The starting design is a 79-residue minibinder modelled against a bacterial YgiT-type zinc finger domain-containing protein.

Target: MMKGLITICSECGNKTELREISIAFERKGVRATMSGIPAMVCPNCGEEYVPSGIASTVVDAVSRTIDGTVDLLKQTRMLRRQLVPEGKFAMQECLELALA

Starting design: GPEIRVDGDRLAIWELKDDIIYVMAAKINSDGTLSDIREAKAKVDKDIKRVNDVQFVSDKEVVVFLSGKSTAIFYEVLN

Modelled complex:
Amino acid sequence: MMKGLITICSECGNKTELREISIAFERKGVRATMSGIPAMVCPNCGEEYVPSGIASTVVDAVSRTIDGTVDLLKQTRMLRRQLVPEGKFAMQECLELALA
Amino acid sequence: GPEIRVDGDRLAIWELKDDIIYVMAAKINSDGTLSDIREAKAKVDKDIKRVNDVQFVSDKEVVVFLSGKSTAIFYEVLN
């Protein structure tokens, strides 16, 4: 587990800053974007470094939300499956979440 | 080259080579040997420059944080 914050970008060597970022999580064909995530960000190259403790909390929240969404979509797909023809893509769902 | 994370008695080893990510996950036994070895192998977007971190969701699943696109992808790790 990473104890300290990453204050120097490992890609370019510039100093990082604490910012809030958004991360798009992909699981089971669902894409969920969670905003408000604290991270050390390199202003020069844009690399984003999430502290390990925050990352685990975010991962737990996102995974549970995606699993619930997948279950709901299965229920609605059973009712509407003849409206989405084979070969036409409509598989990935997008969610927007925010840390409170 | 390959990178690692140790989280308690769990070890993750990963490498992004070309557009393929390789992940190995294992338990570190008290005698230092490895057991419960699992793997994931997946193709990622060619825009991905590197893997920033791999974390355990469970003994059988990891989340991979990717640089350059602010994305993280869950992968099941299999025996």
């Amino acid at each position: 587990m990473m104890k300290g914050l990453i204050t120097i970008c490992s890609e370019c060597g510039n100093k990082t800053e604490l910012r809030e970022i958004s991360i798009a999580f992909e699981r089971k064909g669902v894409r969920a974007t969670m905003s408000g995530i604290p991270a050390m960000v390199c202003p020069n190259c844009g690399e984003e470094y999430v502290p390990s403790g925050i990352a685990s909390t975010v991962v737990d929240a996102v995974s549970r939300t995606i699993d619930g969404t997948v279950d709901l979509l299965k229920q609605t797909r059973m009712l509407r499956r003849q409206l989405v023809p084979e070969g036409k893509f409509a598989m990935q769902e997008c969610l927007e979440l925010a840390l409170a | 080259g390959p990178e690692i994370r140790v989280d308690g008695d769990r070890l993750a080893i990963w490498e992004l080579k070309d557009d393929i990510i390789y992940v190995m996950a294992a338990k570190i036994n008290s005698d230092g040997t490895l057991s419960d070895i699992r793997e994931a192998k997946a193709k990622v977007d060619k825009d991905i420059k590197r893997v920033n971190d791999v974390q355990f969701v469970s003994d059988k699943e990891v989340v991979v944080f990717l640089s350059g696109k602010s994305t993280a992808i869950f992968y099941e790790v299999l025996n």

All structures and effects on binding here are computed, not measured.

The binder's eighth strand pairs with a target strand, with S70, A72 and F74 making backbone hydrogen bonds to target A24 and E26. Alongside, binder V63, F65 and F74 cover a hydrophobic patch formed by target I23, F25 and V59. Salt bridges join binder R50 to target E11 and binder E61 to target R27. Each variant makes substitutions in the parent sequence, meaning the best binder so far, and is compared with it.

Does predicted binding go up, go down or stay flat after N52Y/G68Y?

Down. Binder N52, on the sixth strand, only grazes target E47 and E48, and loop residue G68 has no lasting contact. With both tyrosines, the binder cannot be placed confidently. The rings may crowd the interface, or the loop may miss glycine's flexibility.

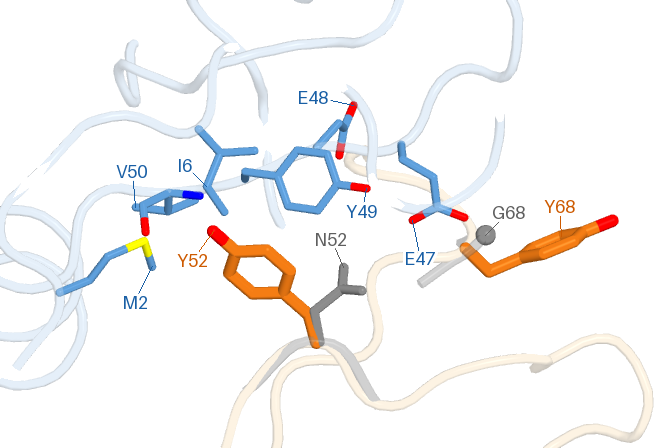
N52Y/G68Y laid onto the parent's pose near target E47, E48 and Y49, with old side chains gray, new ones orange and target residues blue. Dashes in these pictures mark polar contacts in a single prediction; only those that persist from model to model count as bonds in the text.

Is modelled binding preserved, improved or reduced following R5N/E61Q?

Reduced. Binder R5, on the first strand, only brushes target S52, while E61, on the seventh, pairs with target R27. No reliable pose emerges. Neutral glutamine cannot keep that salt bridge, a plausible cost, though either substitution could be responsible.

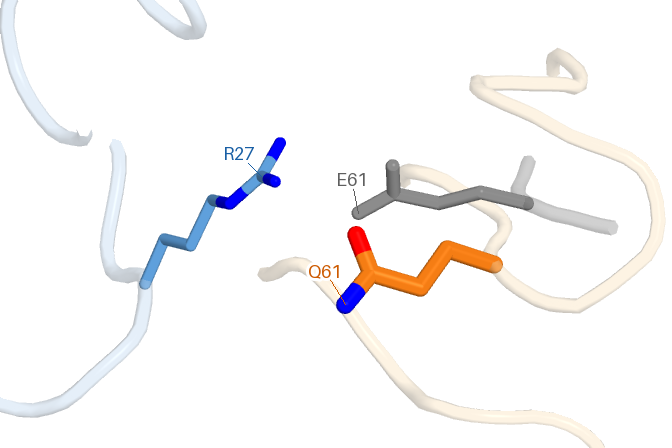
E61Q beside target R27.

Were the binder to carry F74D, how would it fare?

Likely worse than the parent sequence. From the eighth strand, F74 rests against target F25, R27, V59 and S63. Aspartate leaves the placement uncertain, probably because a small, charged side chain is costly to bury where the ring covers a largely nonpolar surface.

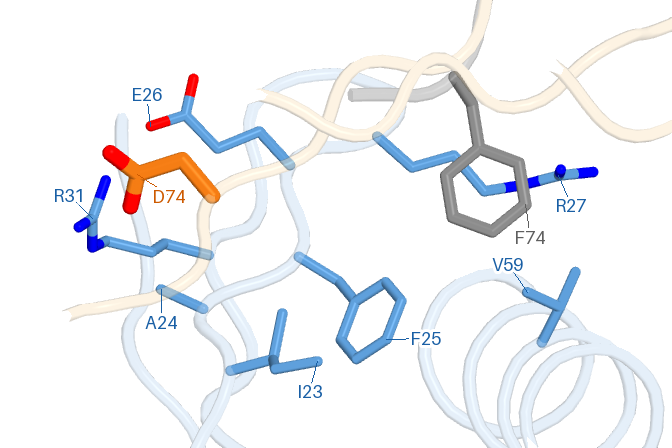
F74D laid onto the parent's pose near target F25, R27 and V59.

Up, down or flat: where does binding go after Q55L/I73H?

Down, by prediction. Binder Q55, on the sixth strand, skims target S52, A55 and S56, and I73, on the pairing strand, lies against target E26. The variant has no dependable pose, so contacts cannot show which change hurts.

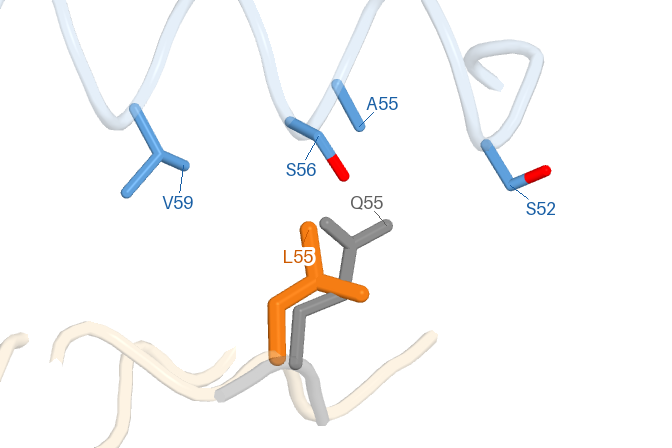
Q55L near target S52, A55, S56 and V59.

Does K49R preserve, improve or reduce predicted binding?

It preserves it. Neither lysine nor arginine engages the target steadily from this binder loop, and the charge is unchanged. The parent sequence stays as it is.

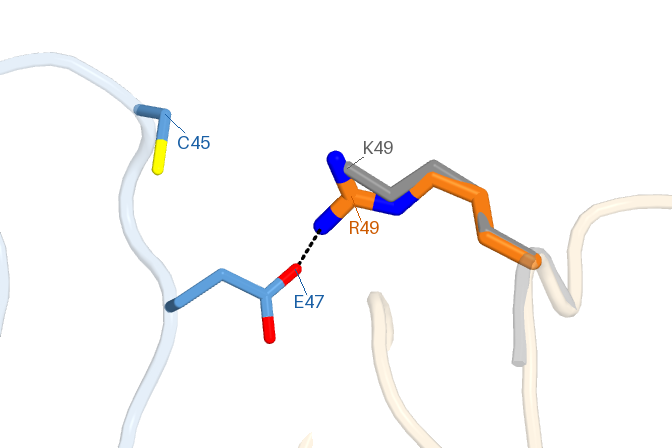
K49R near target C45 and E47.

How would a binder with F65S compare with the parent sequence?

It is predicted to do worse. F65, on the seventh strand, nestles against target I23, F25 and V59. With serine the complex is poorly defined, which suggests that this greasy patch needs more cover than a small polar group offers.

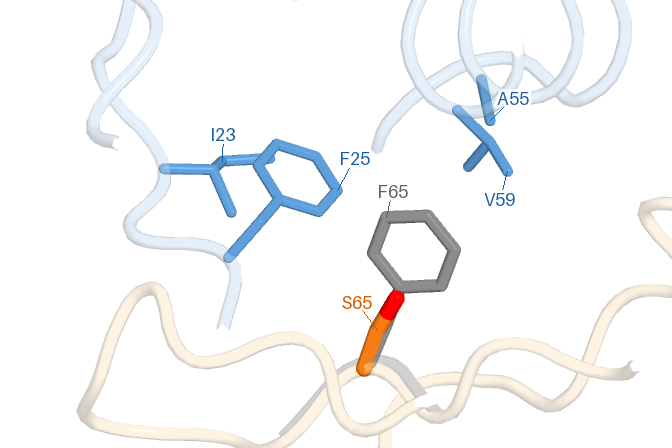
F65S laid onto the parent's pose near target I23, F25 and V59.

Does computed binding rise, fall or hold after Q55F/G68K?

It rises sharply, and this variant becomes the parent sequence. Where glutamine hardly reaches, binder F55 now sits against target S52 and A55. In the loop, K68 adds contact with target C45 and E47, while binder R50 loses its packing against target E11. The ring probably fills space and the lysine may suit its acidic surroundings, but neither is tried alone.

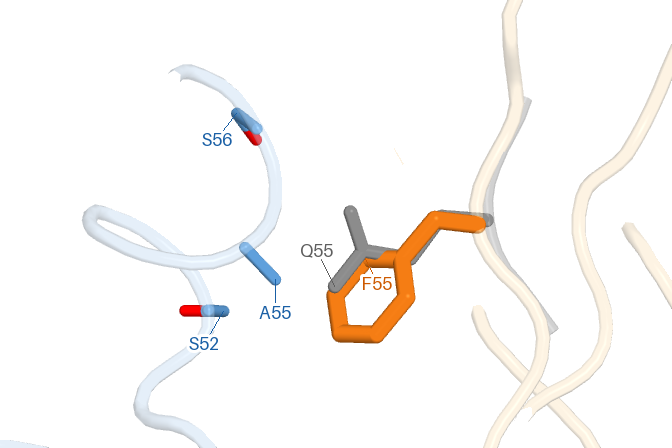
Q55F beside target S52, A55 and S56.

Is binding expected to be preserved, improved or reduced following T71F/A72I?

Greatly reduced. Both sit on the binder's pairing strand, where T71 touches the target only lightly, while A72 bonds to the backbone of target A24 and E26 and abuts F25. No trustworthy pose remains, perhaps because the added bulk holds the strands apart.

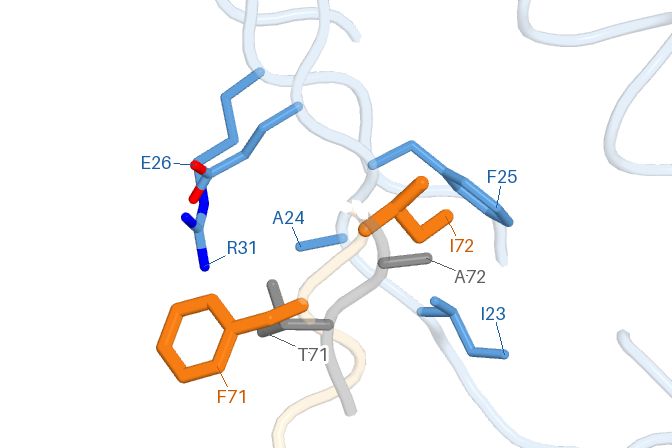
T71F/A72I laid onto the parent's pose near target A24, F25 and E26.

Were the binder to carry E76D, how would it do?

Far better in the prediction, so D76 is carried forward. Neither acid contacts the target steadily from this eighth-strand position. Elsewhere, binder D7 gains packing and hydrogen bonds with target S52. The effect appears indirect, and the contacts do not explain how it arises.

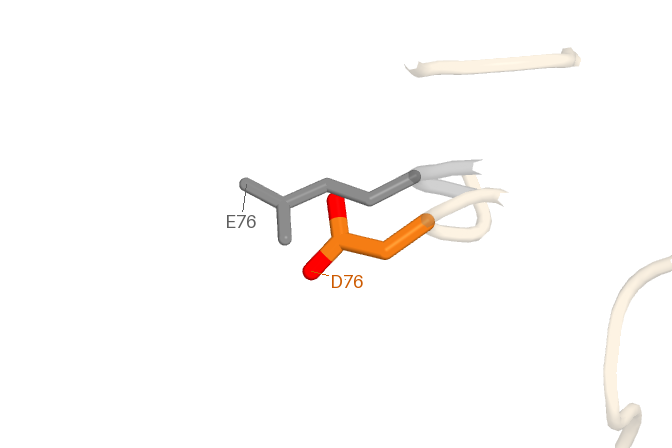
E76D, with no target residue close enough to draw.

Is predicted binding up, down or flat after K17R/S70K?

Flat, so neither is kept. Binder position 17, on the second strand, stays out of the interface. In its loop, K70 retains the backbone bond to target A24 and trades serine's hydrogen bond to target E48 for packing and a salt bridge. Binder R5 also meets target I6, yet there is no net gain.

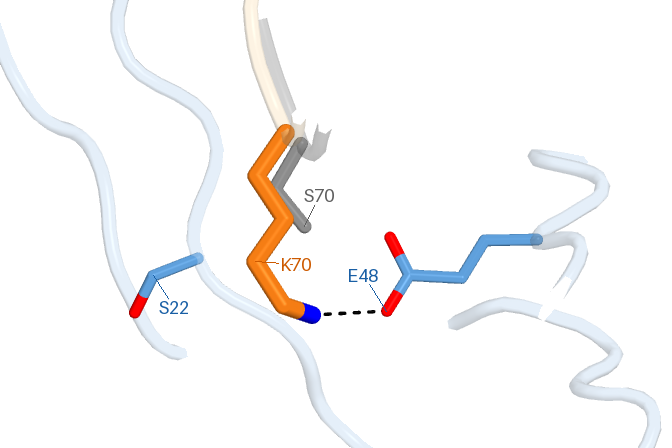
S70K near target S22 and E48.

Does W14T leave modelled binding preserved, improved or reduced?

Much reduced. Neither residue at this second-strand position holds a target contact, but binder D7 loses its grip on target S52, even as binder R50 gains a salt bridge to target E47. The large tryptophan may support the fold that positions the D7 loop.

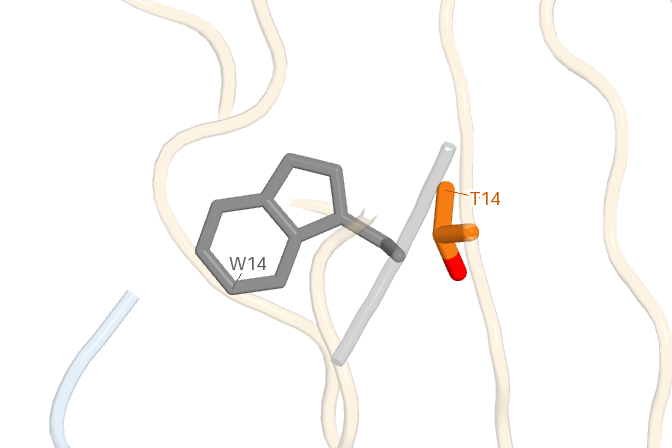
W14T, with no target residue near enough to show.

How would G8D/R10Y fare against the parent sequence?

Better, as computed, and both substitutions are kept. Loop residue D8 hydrogen-bonds to the backbone of target G4, which glycine only grazes, while Y10, on the second strand, lies against target S52 as arginine does. Binder R5 gains contacts with target G4 and I6, and binder V57 replaces F65 against target V59, though D7 loses part of its hold on target S52. Better anchoring of the target's N-terminal loop may explain the gain.

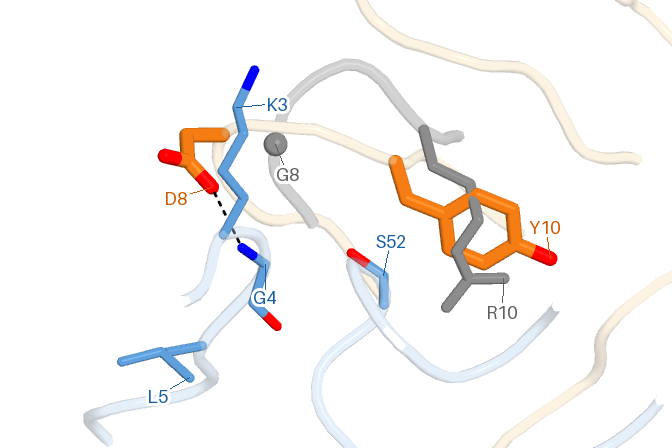
G8D/R10Y near target K3, G4, L5 and S52.

Up, down or flat: what is predicted for R5W?

Down. Binder R5 hydrogen-bonds to the backbone of target G4 and V50 and leans on I6. Tryptophan keeps target I6, adds Y49 and bonds to S52, but gives up those backbone bonds. Elsewhere the packing shifts, with binder V57 leaving target V59 and F65 returning to it. Arginine's long reach and several hydrogen-bond donors seem worth more here than a ring.

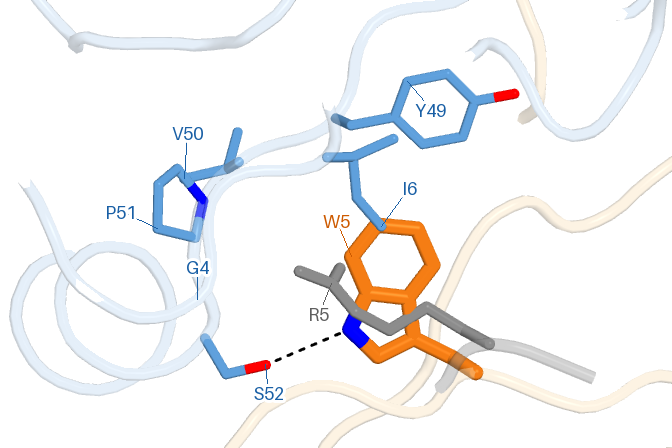
R5W among target G4, I6, Y49, V50 and S52.

Is computed binding preserved, improved or reduced following R5H/S67R?

Sharply reduced. The shorter H5 loses the backbone bonds and scarcely reaches target I6. Loop residue R67 replaces serine's hydrogen bond to target E47 with salt bridges to E11 and E47, but binder N52 lets go of target E47, and binder K68 of target C45. The new charge pairs apparently cannot offset these losses.

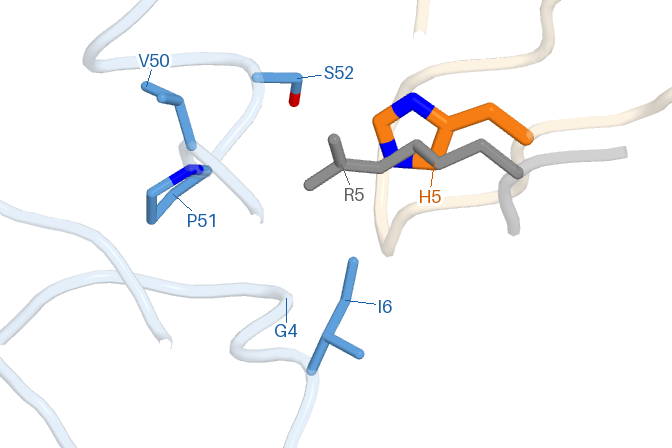
R5H near target G4, I6 and V50.

Were the binder to carry N52L/F65D, how would it compare?

Likely far worse, with no convincing pose predicted. In the parent sequence, N52 hydrogen-bonds to target E47 and the E48 backbone, and F65 covers target I23 and F25. Leucine's side chain cannot make such bonds, and aspartate brings charge to a nonpolar patch, so both may contribute.

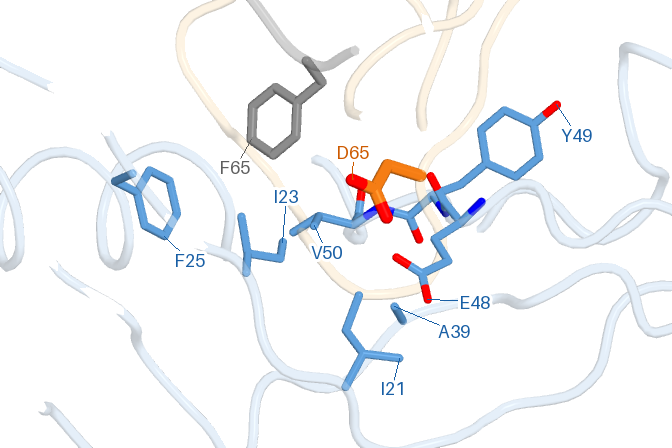
F65D laid onto the parent's pose near target I23, F25 and V50.

Does modelled binding rise, fall or hold after R5V?

It falls. Valine only brushes target I6 and offers no side-chain hydrogen bonds, and binder D8 also loses its bond to target G4. Binder D7 and F65 regain contacts with target S52 and V59, respectively, but the result again points to the value of arginine's bonds to the target backbone.

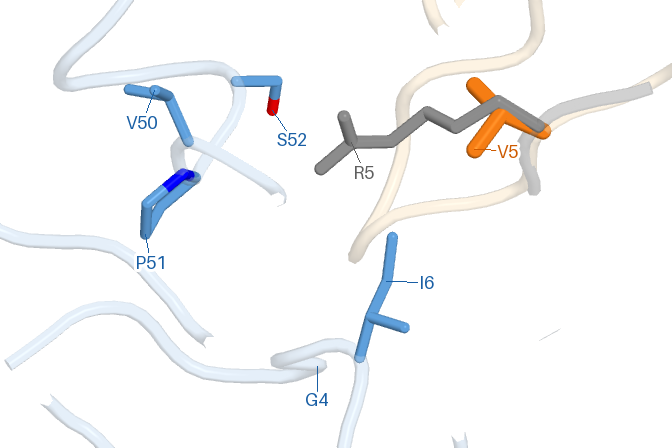
R5V near target G4, I6 and V50.

Does Y10V/F65I preserve, improve or reduce predicted binding?

It reduces it greatly. V10 hardly meets target S52, where tyrosine packs, and I65 loses the contact with target I23 and F25. Binder R5 also releases target G4, I6 and V50, although D7 gains contact with target S52. Hydrophobicity without sufficient reach may fall short, but the two effects cannot be separated.

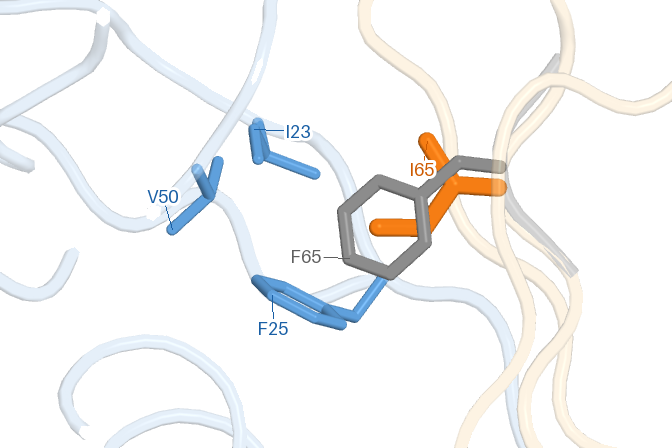
F65I near target I23, F25 and V50.

How would the binder fare with D7N/K68R?

Worse than the parent sequence, by prediction. Both are loop positions. N7 still engages target S52 but no longer rests on target G4. R68 keeps lysine's contacts and adds salt bridges to target E11 and E47. Meanwhile binder R5 and D8 lose their hydrogen bonds to the target backbone, which may outweigh those additions.

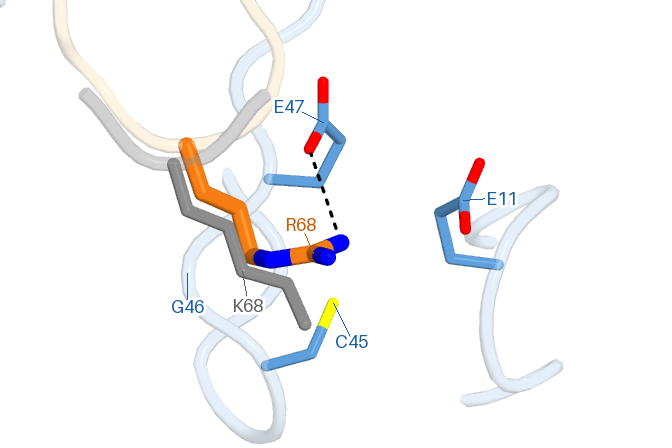
K68R beside target E11, C45, G46 and E47.

The best design overall carries G8D/R10Y/Q55F/G68K/E76D. Its interface is confidently modelled, and it is predicted to bind far better than the starting design.

Final design: GPEIRVDDDYLAIWELKDDIIYVMAAKINSDGTLSDIREAKAKVDKDIKRVNDVFFVSDKEVVVFLSKKSTAIFYDVLN

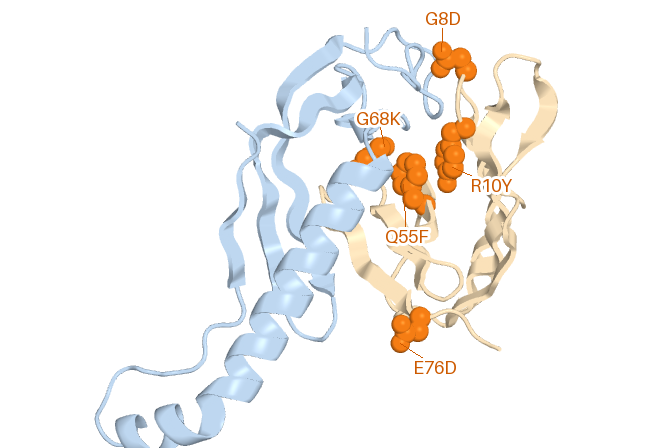
The whole final complex, with the target pale blue, the binder pale orange and side chains that differ from the start as orange spheres.

What does this target want from a binder?

The predictions favor a strand that pairs with target A24 and E26, without added bulk across binder positions 71 and 72. Next to it, they favor aromatic F65 and F74, which join binder V57 and V63 in covering target I23, F25 and V59. Binder F55 and Y10 put further rings against target S52, though each arrives with a partner substitution.

Around this core, the favored contacts are mostly polar: binder R5, D7 and D8 toward target G4, V50 and S52, binder N52, S67 and K68 toward target E47, and binder E61 toward target R27. Binder W14 and D76 are also preferred, despite having no steady target contact.

The predictions argue against small polar or charged residues at binder positions 65 and 74, against replacing R5, and against adding salt bridges at the expense of existing hydrogen bonds.